Biochemist: The target is an acylphosphatase from Candidatus Beckwithbacteria, possibly one domain of it: MKIIVSGRIQGVGFRYWLKGKFMELGIDGKVWNNDDGTVGVEFSAGSDPSKKLLGMLKQGPPLARVDKVTILKE

The starting binder is a nanobody: QVQLQESGGGLVQAGGSLRLSCAVSGSISSFQFMDWYRQAPGKQRELVASLSSTGGTNYADSVKGRFTITRDNAKNTVYLQMNSLKPEDTAVYYCHADDADYRPGQRPDEYWGQGTQVTVSS

This is the structural model for those sequences.
């Protein structure tokens, strides 16, 4: 699954927070900042941990404002 | 070209300690994450420790309180201190790095070491 997260999500600990969620859920995933201010996310889809992670992405860490979660590839 | 080389693995009795080293042929300050993974026979590879470029750490619950990830920027080396080792910690341990130089819509480059065997006897 490939995802783009938009909002105030860079410089607020988003990548560090999500890395912690990958470890908590046992998900082999990747997270990175894009030049356009978005955050890219990639991980395996279709399991219960993956659905839980999608819910967490819509919320983000306390200092983030998540405006949109766009799924590029399921 | 970035290369990662692990060392410090070996055979140790339960309750013992080991320190793994990962030497990086390049500047480690340019990576967003430096990580340790492990893979036991017949199991999926798992992330056990992660160190962010800003010094934040994450640990798997199974190693929390026993393992510590650190780095020495002057030596371009990342360490995993493993204390109170258990037979369940037996695995090949891999050093891993994520490149901070990303492009929109592309995965970051990642780099893997060859692995070092850790065997914990009861």
């Amino acid at each position: 699954m490939k995802i783009i997260v938009s909002g105030r999500i860079q410089g607020v600990g988003f990548r560090y927070w999500l890395k912690g969620k990958f470890m908590e859920l046992g998900i082999d995933g990747k997270v990175w900042n894009n030049d356009d201010g978005t955050v890219g996310v990639e991980f395996s889809a279709g399991s219960d941990p993956s659905k839980k992670l999608l819910g967490m992405l819509k919320q983000g860490p306390p200092l983030a404002r998540v405006d949109k979660v766009t799924i590029l590839k399921e | 070209q970035v290369q990662l080389q692990e060392s410090g693995g070996g055979l140790v009795q339960a309750g013992g300690s080991l320190r793994l080293s990962c030497a990086v042929s390049g500047s480690i300050s340019s990576f967003q994450f430096m990580d340790w993974y492990r893979q036991a026979p017949g199991k999926q590879r798992e992330l056990v420790a992660s160190l962010s470029s800003t010094g934040g750490t994450n640990y798997a619950d199974s190693v929390k309180g026993r393992f510590t990830i650190t780095r020495d920027n002057a030596k371009n080396t990342v360490y995993l201190q493993m204390n109170s080792l258990k037979p369940e910690d037996t695995a090949v341990y891999y050093c891993h790095a994520d490149d901070a130089d990303y492009r929109p819509g592309q995965r970051p480059d990642e780099y893997w070491g060859q692995g070092t065997q850790v065997t914990v006897s009861s």

Where do they meet?

Structural biologist: On a target helix carrying R15, Y16, K19, G20 and M23, and on strands carrying K30, W32 and E42. Broadly, the binder's CDR1 and CDR2 loops face the helix and CDR3 faces the strands. Numbering is sequential along each chain and follows no antibody scheme. Every structure and binding outcome here is computed, with nothing measured.

Biochemist: What do the binder replacements N58L and R107K do in the first trial?

Structural biologist: Predicted affinity is higher, and this becomes the parent sequence. In CDR2, L58 gives up a hydrogen bond to the target's Y16 backbone but lies against Y16, G20, M23 and now K19, which binder S50 stops pressing against. In CDR3, K107 keeps arginine's contact with target W32 and salt bridge to E42. Leucine probably suits the helix's nonpolar patch, though neither replacement is tested alone.

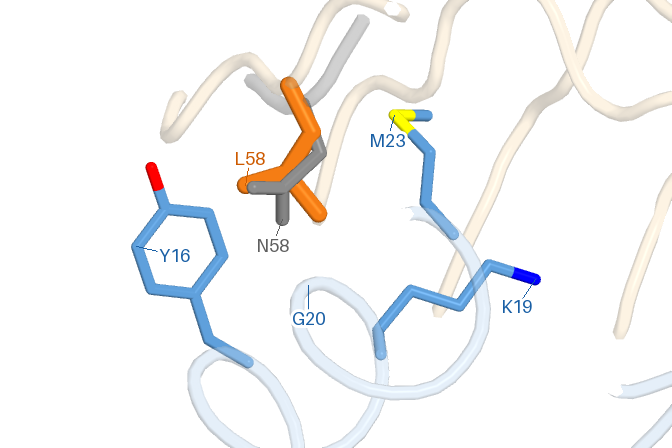
N58L beside target Y16, K19, G20 and M23, with the old side chain gray, the new one orange and target residues blue. The close-ups each come from a single predicted structure, whose polar contacts are dashed; the text goes by what most predictions agree on, which may be fewer bonds.

Biochemist: What about D98E with K107Y?

Structural biologist: Predicted binding is about the same, so the parent sequence stays. In CDR3, E98 adds a salt bridge to target K19 alongside the one to K30, and binder Y102 reaches target N33. Y107 rests against target K30, W32 and E42 but loses the salt bridge. These effects may cancel.

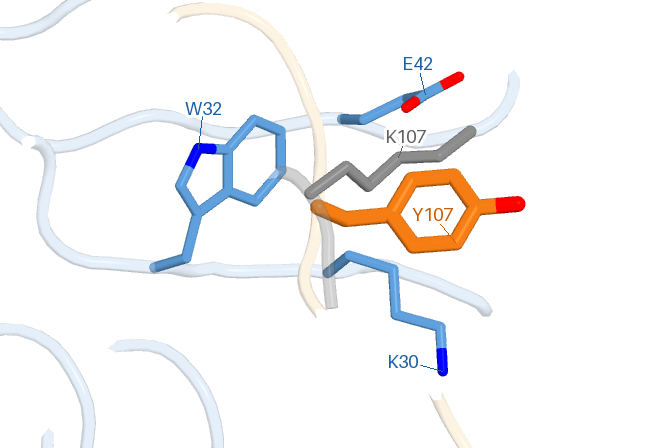
K107Y with target K30, W32 and E42.

Biochemist: And F33L with T57M?

Structural biologist: A large predicted loss. In the parent sequence, F33 of CDR1 nestles against target R15, Y16 and K19, while the backbone of T57 in CDR2 hydrogen-bonds to Y16. The variant cannot be placed reliably, so its contacts are unknown. Leucine may cover that surface less well than a ring.

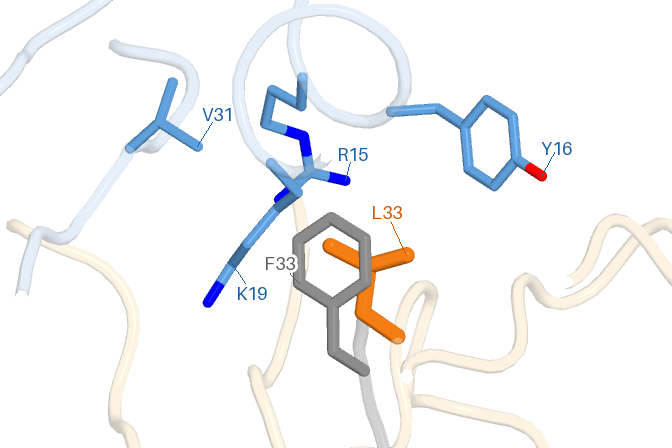
F33L with target R15, Y16, K19 and V31.

Biochemist: How do Q32N, F33W and L58S fare?

Structural biologist: Predicted binding is much weaker, with no dependable pose. Binder Q32 normally hydrogen-bonds to target R15 and the V31 backbone. Asparagine may fall short, tryptophan may crowd the helix, and serine offers little nonpolar surface, but this trial cannot separate them.

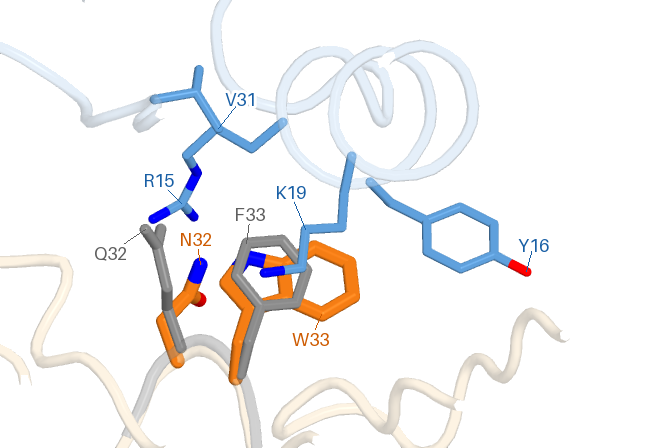
F33W and Q32N laid onto the earlier pose, with target R15, Y16, K19 and V31.

Biochemist: Suppose L58S comes with S52G and G56N instead?

Structural biologist: That is inferior by the score. Binder S52 and G56 only graze target Y16, whereas L58 has substantial contact with the helix. Losing leucine is a plausible cause, though the variant's placement is uncertain.

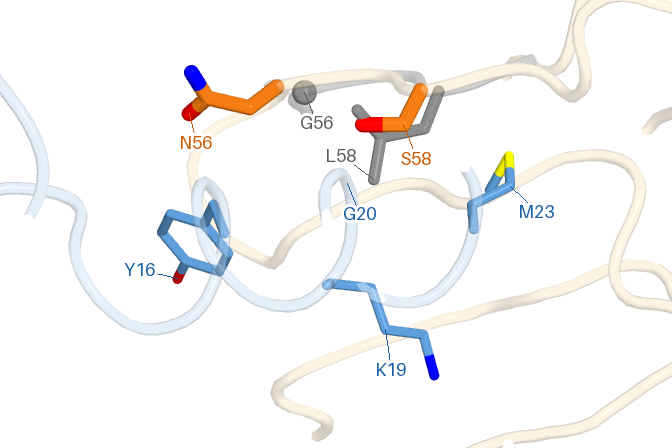
L58S and G56N with target Y16, K19, G20 and M23.

Biochemist: In CDR3, what about G105R and P108L?

Structural biologist: Predicted affinity is far lower. Binder G105 shares a backbone hydrogen bond with target N33, and P108 leans on target K30 and W32. No clear pose emerges after the replacements. Glycine's flexibility and proline's rigidity may both help shape this loop.

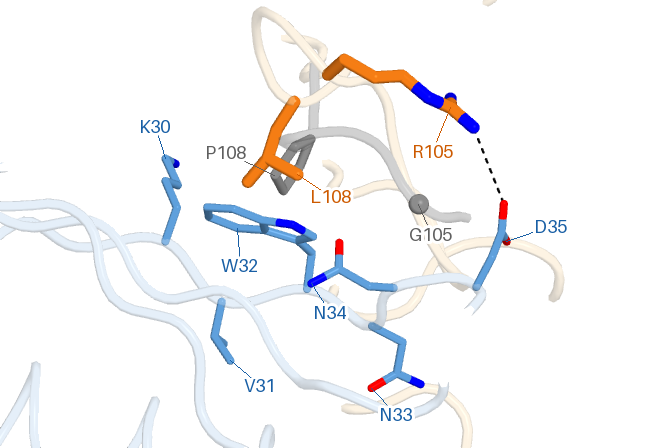
P108L and G105R with target K30, V31, W32, N33, N34 and D35.

Biochemist: What does K107W do alone?

Structural biologist: It gives a predicted loss. Tryptophan touches target K2, W32 and E42, and binder Y102 gains contact with W32, but the salt bridge to E42 disappears. Added bulk apparently fails to repay the lost charge pairing.

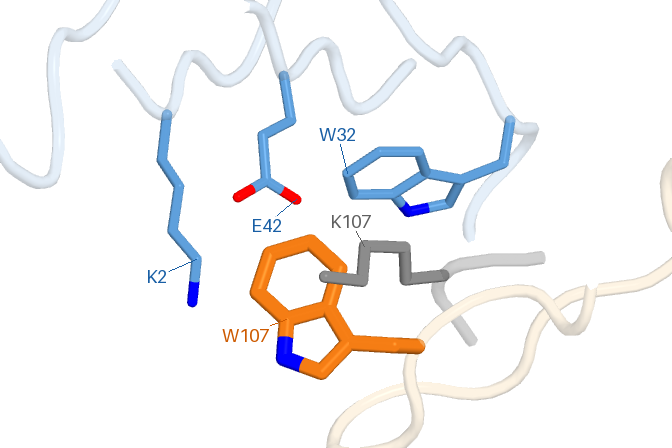
K107W with target K2, W32 and E42.

Biochemist: And F33R, T57M and G105R together?

Structural biologist: They are far inferior by the score, and the binder finds no settled position. The replacements alter the ring against the target helix and the residues whose backbones bond to target Y16 and N33. Arginine at 33 could also be repelled by target R15 and K19.

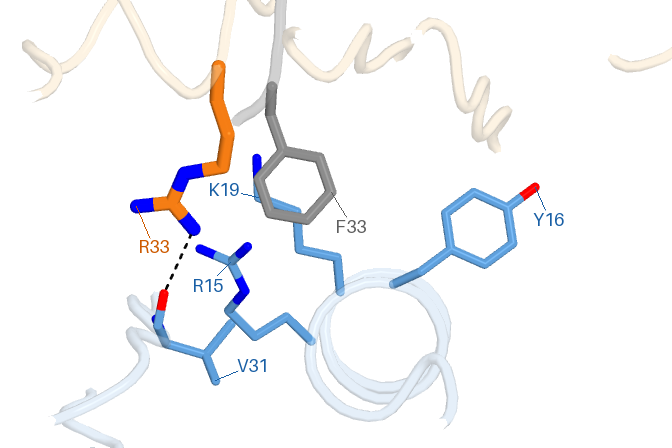
F33R with target R15, Y16, K19 and V31.

Biochemist: What happens with D35I in the binder's CDR1?

Structural biologist: Predicted binding is weaker. The salt bridge to target K19 is gone, and the binder adopts a different pose, with I35 against target G11. That suggests the charge pair helps orient the nanobody.

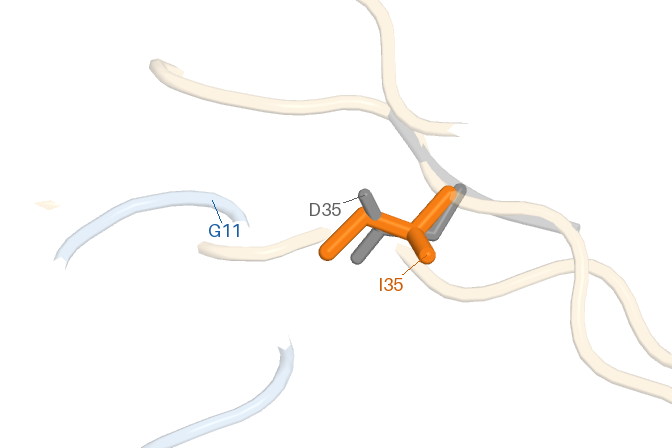
D35I with target G11, the old binder laid onto the new pose.

Biochemist: How about F33M, S50Y and T57N?

Structural biologist: The predicted loss is large, and the new contacts cannot be trusted. Methionine removes the flat ring from the target helix, while tyrosine may be too big where S50 of CDR2 just brushes target K19 and M23. N57 might also disturb the backbone bond to target Y16.

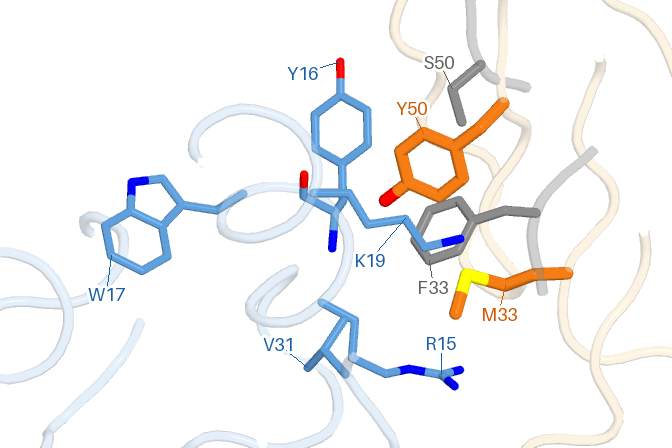
F33M and S50Y with target R15, Y16, W17, K19 and V31.

Biochemist: What of Q32K with E110Y?

Structural biologist: Much lower predicted affinity, without a reliable pose. Lysine brings positive charge where Q32 hydrogen-bonds to target R15, and tyrosine cannot reproduce the salt bridge from E110 in CDR3 to target K30. Either could be costly on this basic surface.

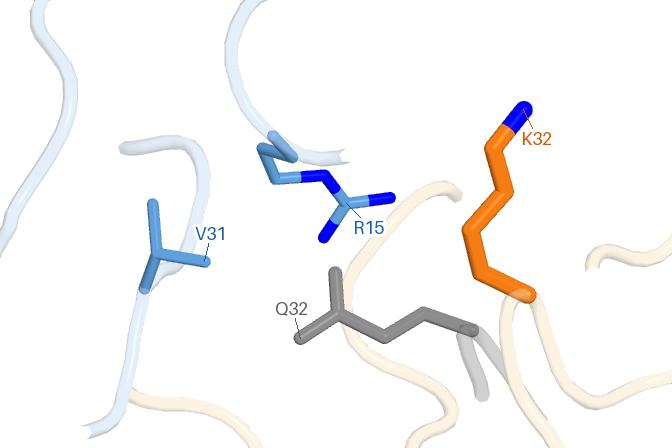
Q32K with target R15 and V31.

Biochemist: And F33E with G105S?

Structural biologist: Predicted binding is far weaker, and the arrangement is unresolved. Glutamate might seem suited to target R15 and K19, but F33 probably exploits their hydrocarbon stems and the Y16 ring. Serine could separately disturb the loop's backbone bond to target N33.

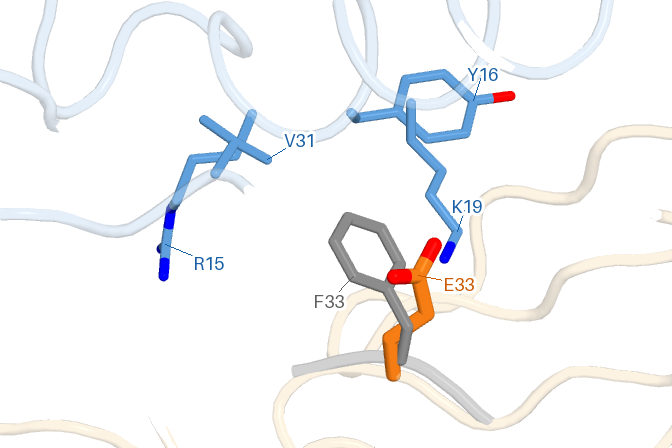
F33E laid onto the earlier pose, with target R15, Y16, K19 and V31.

Biochemist: What does L58E do by itself?

Structural biologist: It causes a large predicted loss. With no convincing pose the reason is an inference, but burying a charge where leucine covers target Y16, K19, G20 and M23 is probably expensive, even with that lysine nearby.

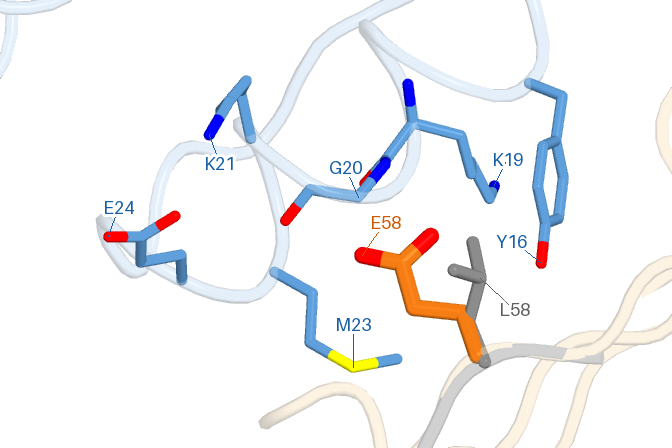
L58E laid onto the earlier pose, with target Y16, K19, G20, K21, M23 and E24.

Biochemist: And S50R, L58R and D98A?

Structural biologist: That variant is much inferior by the score, and its placement is unclear. It puts arginines at positions facing target K19 and M23, and removes the acid paired with target K30. Repulsion, lost nonpolar contact and the missing salt bridge could all contribute.

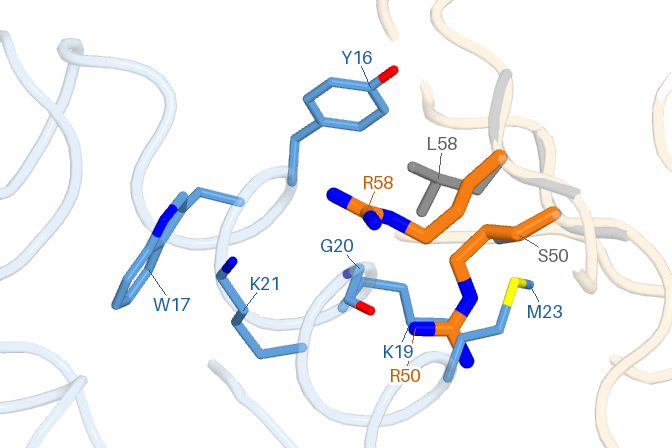
L58R and S50R laid onto the earlier pose, with target Y16, W17, K19, G20, K21 and M23.

Biochemist: What about S52F in CDR2?

Structural biologist: Predicted binding is stronger, and F52 joins the parent sequence. Where serine only skims target Y16, phenylalanine lies against both R15 and Y16. Binder Y102 also picks up target N33. This replacement is isolated, and its ring plausibly covers helix surface that serine leaves unused.

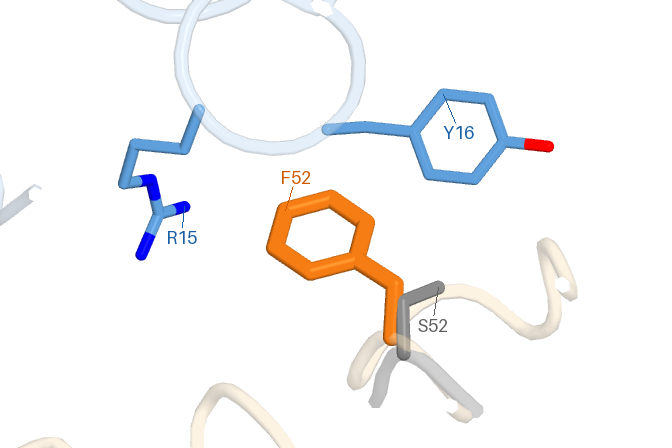
S52F with target R15 and Y16.

Biochemist: How do P104S and K107R compare with that?

Structural biologist: They bring a predicted gain, and both are carried forward. S104 has less contact with target D35 than proline does. The restored R107 keeps target W32 and the E42 salt bridge, and adds contact with K30 despite their like charges. These contacts don't clearly explain the gain.

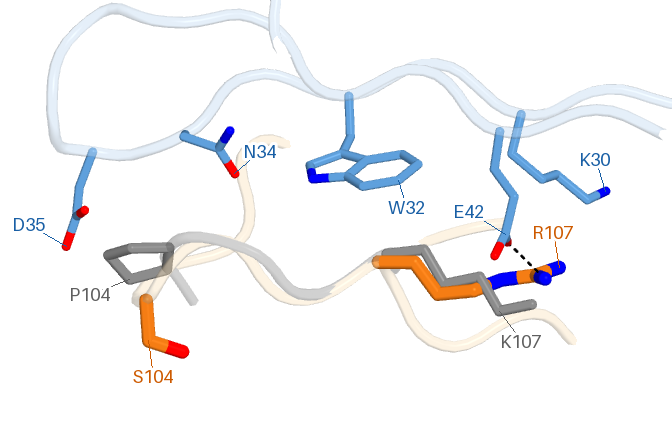
K107R and P104S with target K30, W32, N34, D35 and E42.

Biochemist: What follows from D98E, D101R and Q106S?

Structural biologist: Predicted affinity is higher, and all three enter the parent sequence. Binder D98 by now scarcely reaches target K30, whereas the longer E98 forms salt bridges with K19 and K30. Position 101 stays marginal at target N33, and 106 keeps its backbone bond to target W32. Binder Y102 gains target N34 and D35, and binder R103 gains W32. Glutamate's reach may help, but its earlier pairing with K107Y is neutral, so the credit stays shared.

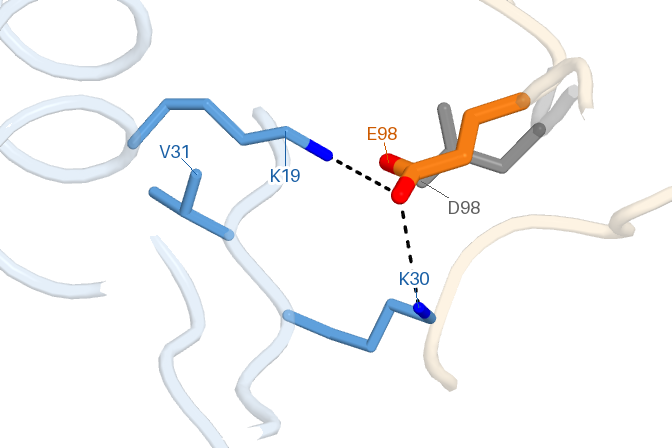
D98E with target K19, K30 and V31.

Biochemist: And Y102S, S104G and P108R?

Structural biologist: Predicted binding is much weaker. Tyrosine's contacts with target N33, N34 and D35 give way to a glancing touch on W32. G104 lacks the hydrogen bond that S104 now makes to target D35, and R108 has no steady partner where proline meets W32. Binder E98 also loses its K30 salt bridge, and binder R103 its hold on W32 and N33, suggesting that the whole loop is unseated.

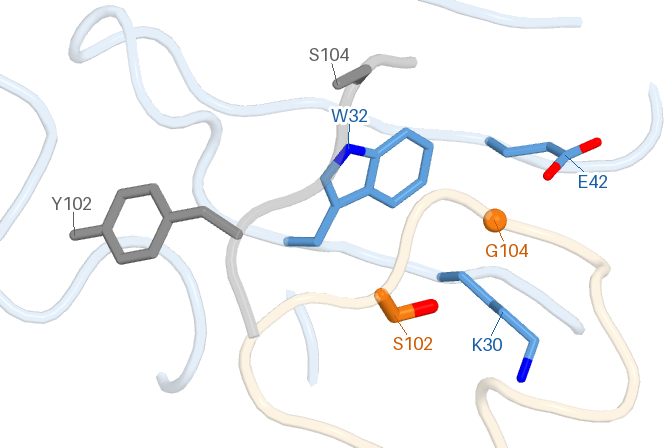
Y102S and S104G with target K30, W32 and E42, the old binder laid onto the new pose.

Biochemist: What about Q32E with Y102K?

Structural biologist: A large predicted loss. E32 trades hydrogen bonds to target R15 and the V31 backbone for a salt bridge with R15. K102 still touches target N33, N34 and D35 and adds a hydrogen bond to Q10. The contacts don't readily explain such a drop, though glutamate cannot donate a hydrogen bond as glutamine can.

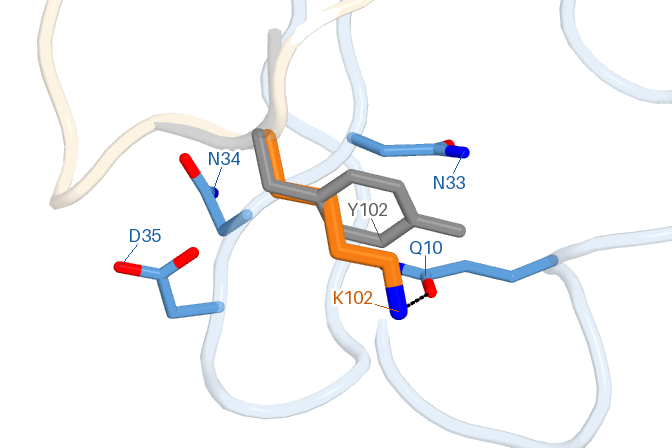
Y102K with target Q10, N33, N34 and D35.

Biochemist: Which design is best overall?

Structural biologist: The one carrying S52F, N58L, D98E, D101R, P104S and Q106S, with position 107 back to arginine. It is far superior to the start by the score, and its interface is predicted with confidence.

Its sequence is: QVQLQESGGGLVQAGGSLRLSCAVSGSISSFQFMDWYRQAPGKQRELVASLFSTGGTLYADSVKGRFTITRDNAKNTVYLQMNSLKPEDTAVYYCHAEDARYRSGSRPDEYWGQGTQVTVSS

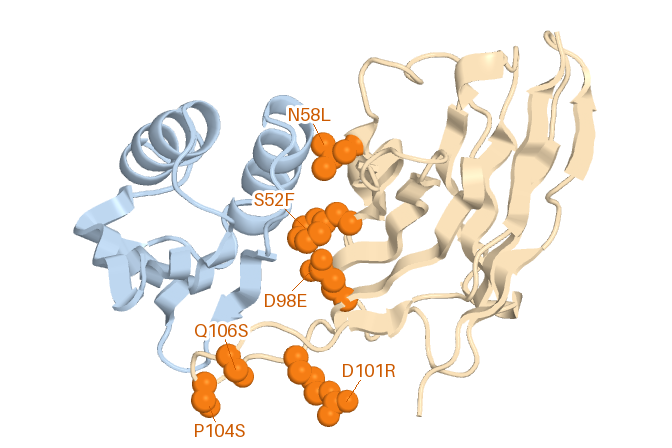
The final complex, with the target pale blue, the binder pale orange and side chains that differ from the start as orange spheres.

Biochemist: So what does this target want from a binder?

Structural biologist: The predictions favor aromatic and nonpolar side chains against the target helix, supplied by binder F33, F52 and L58, with neutral Q32 hydrogen-bonding nearby. They favor acids at binder positions 35, 98 and 110 to meet target K19 and K30, and a positive side chain at 107 for target E42. Along target W32 to D35, they favor a CDR3 that keeps Y102, G105, P108 and its backbone hydrogen bonds.

They disfavor a charged or small polar residue at binder position 58, isoleucine in place of the acid at 35, and tryptophan at 107. Every variant replacing Q32, F33, T57, Y102, G105 or P108 also shows a large predicted loss, though always alongside other replacements, so the individual importance of those residues is less certain.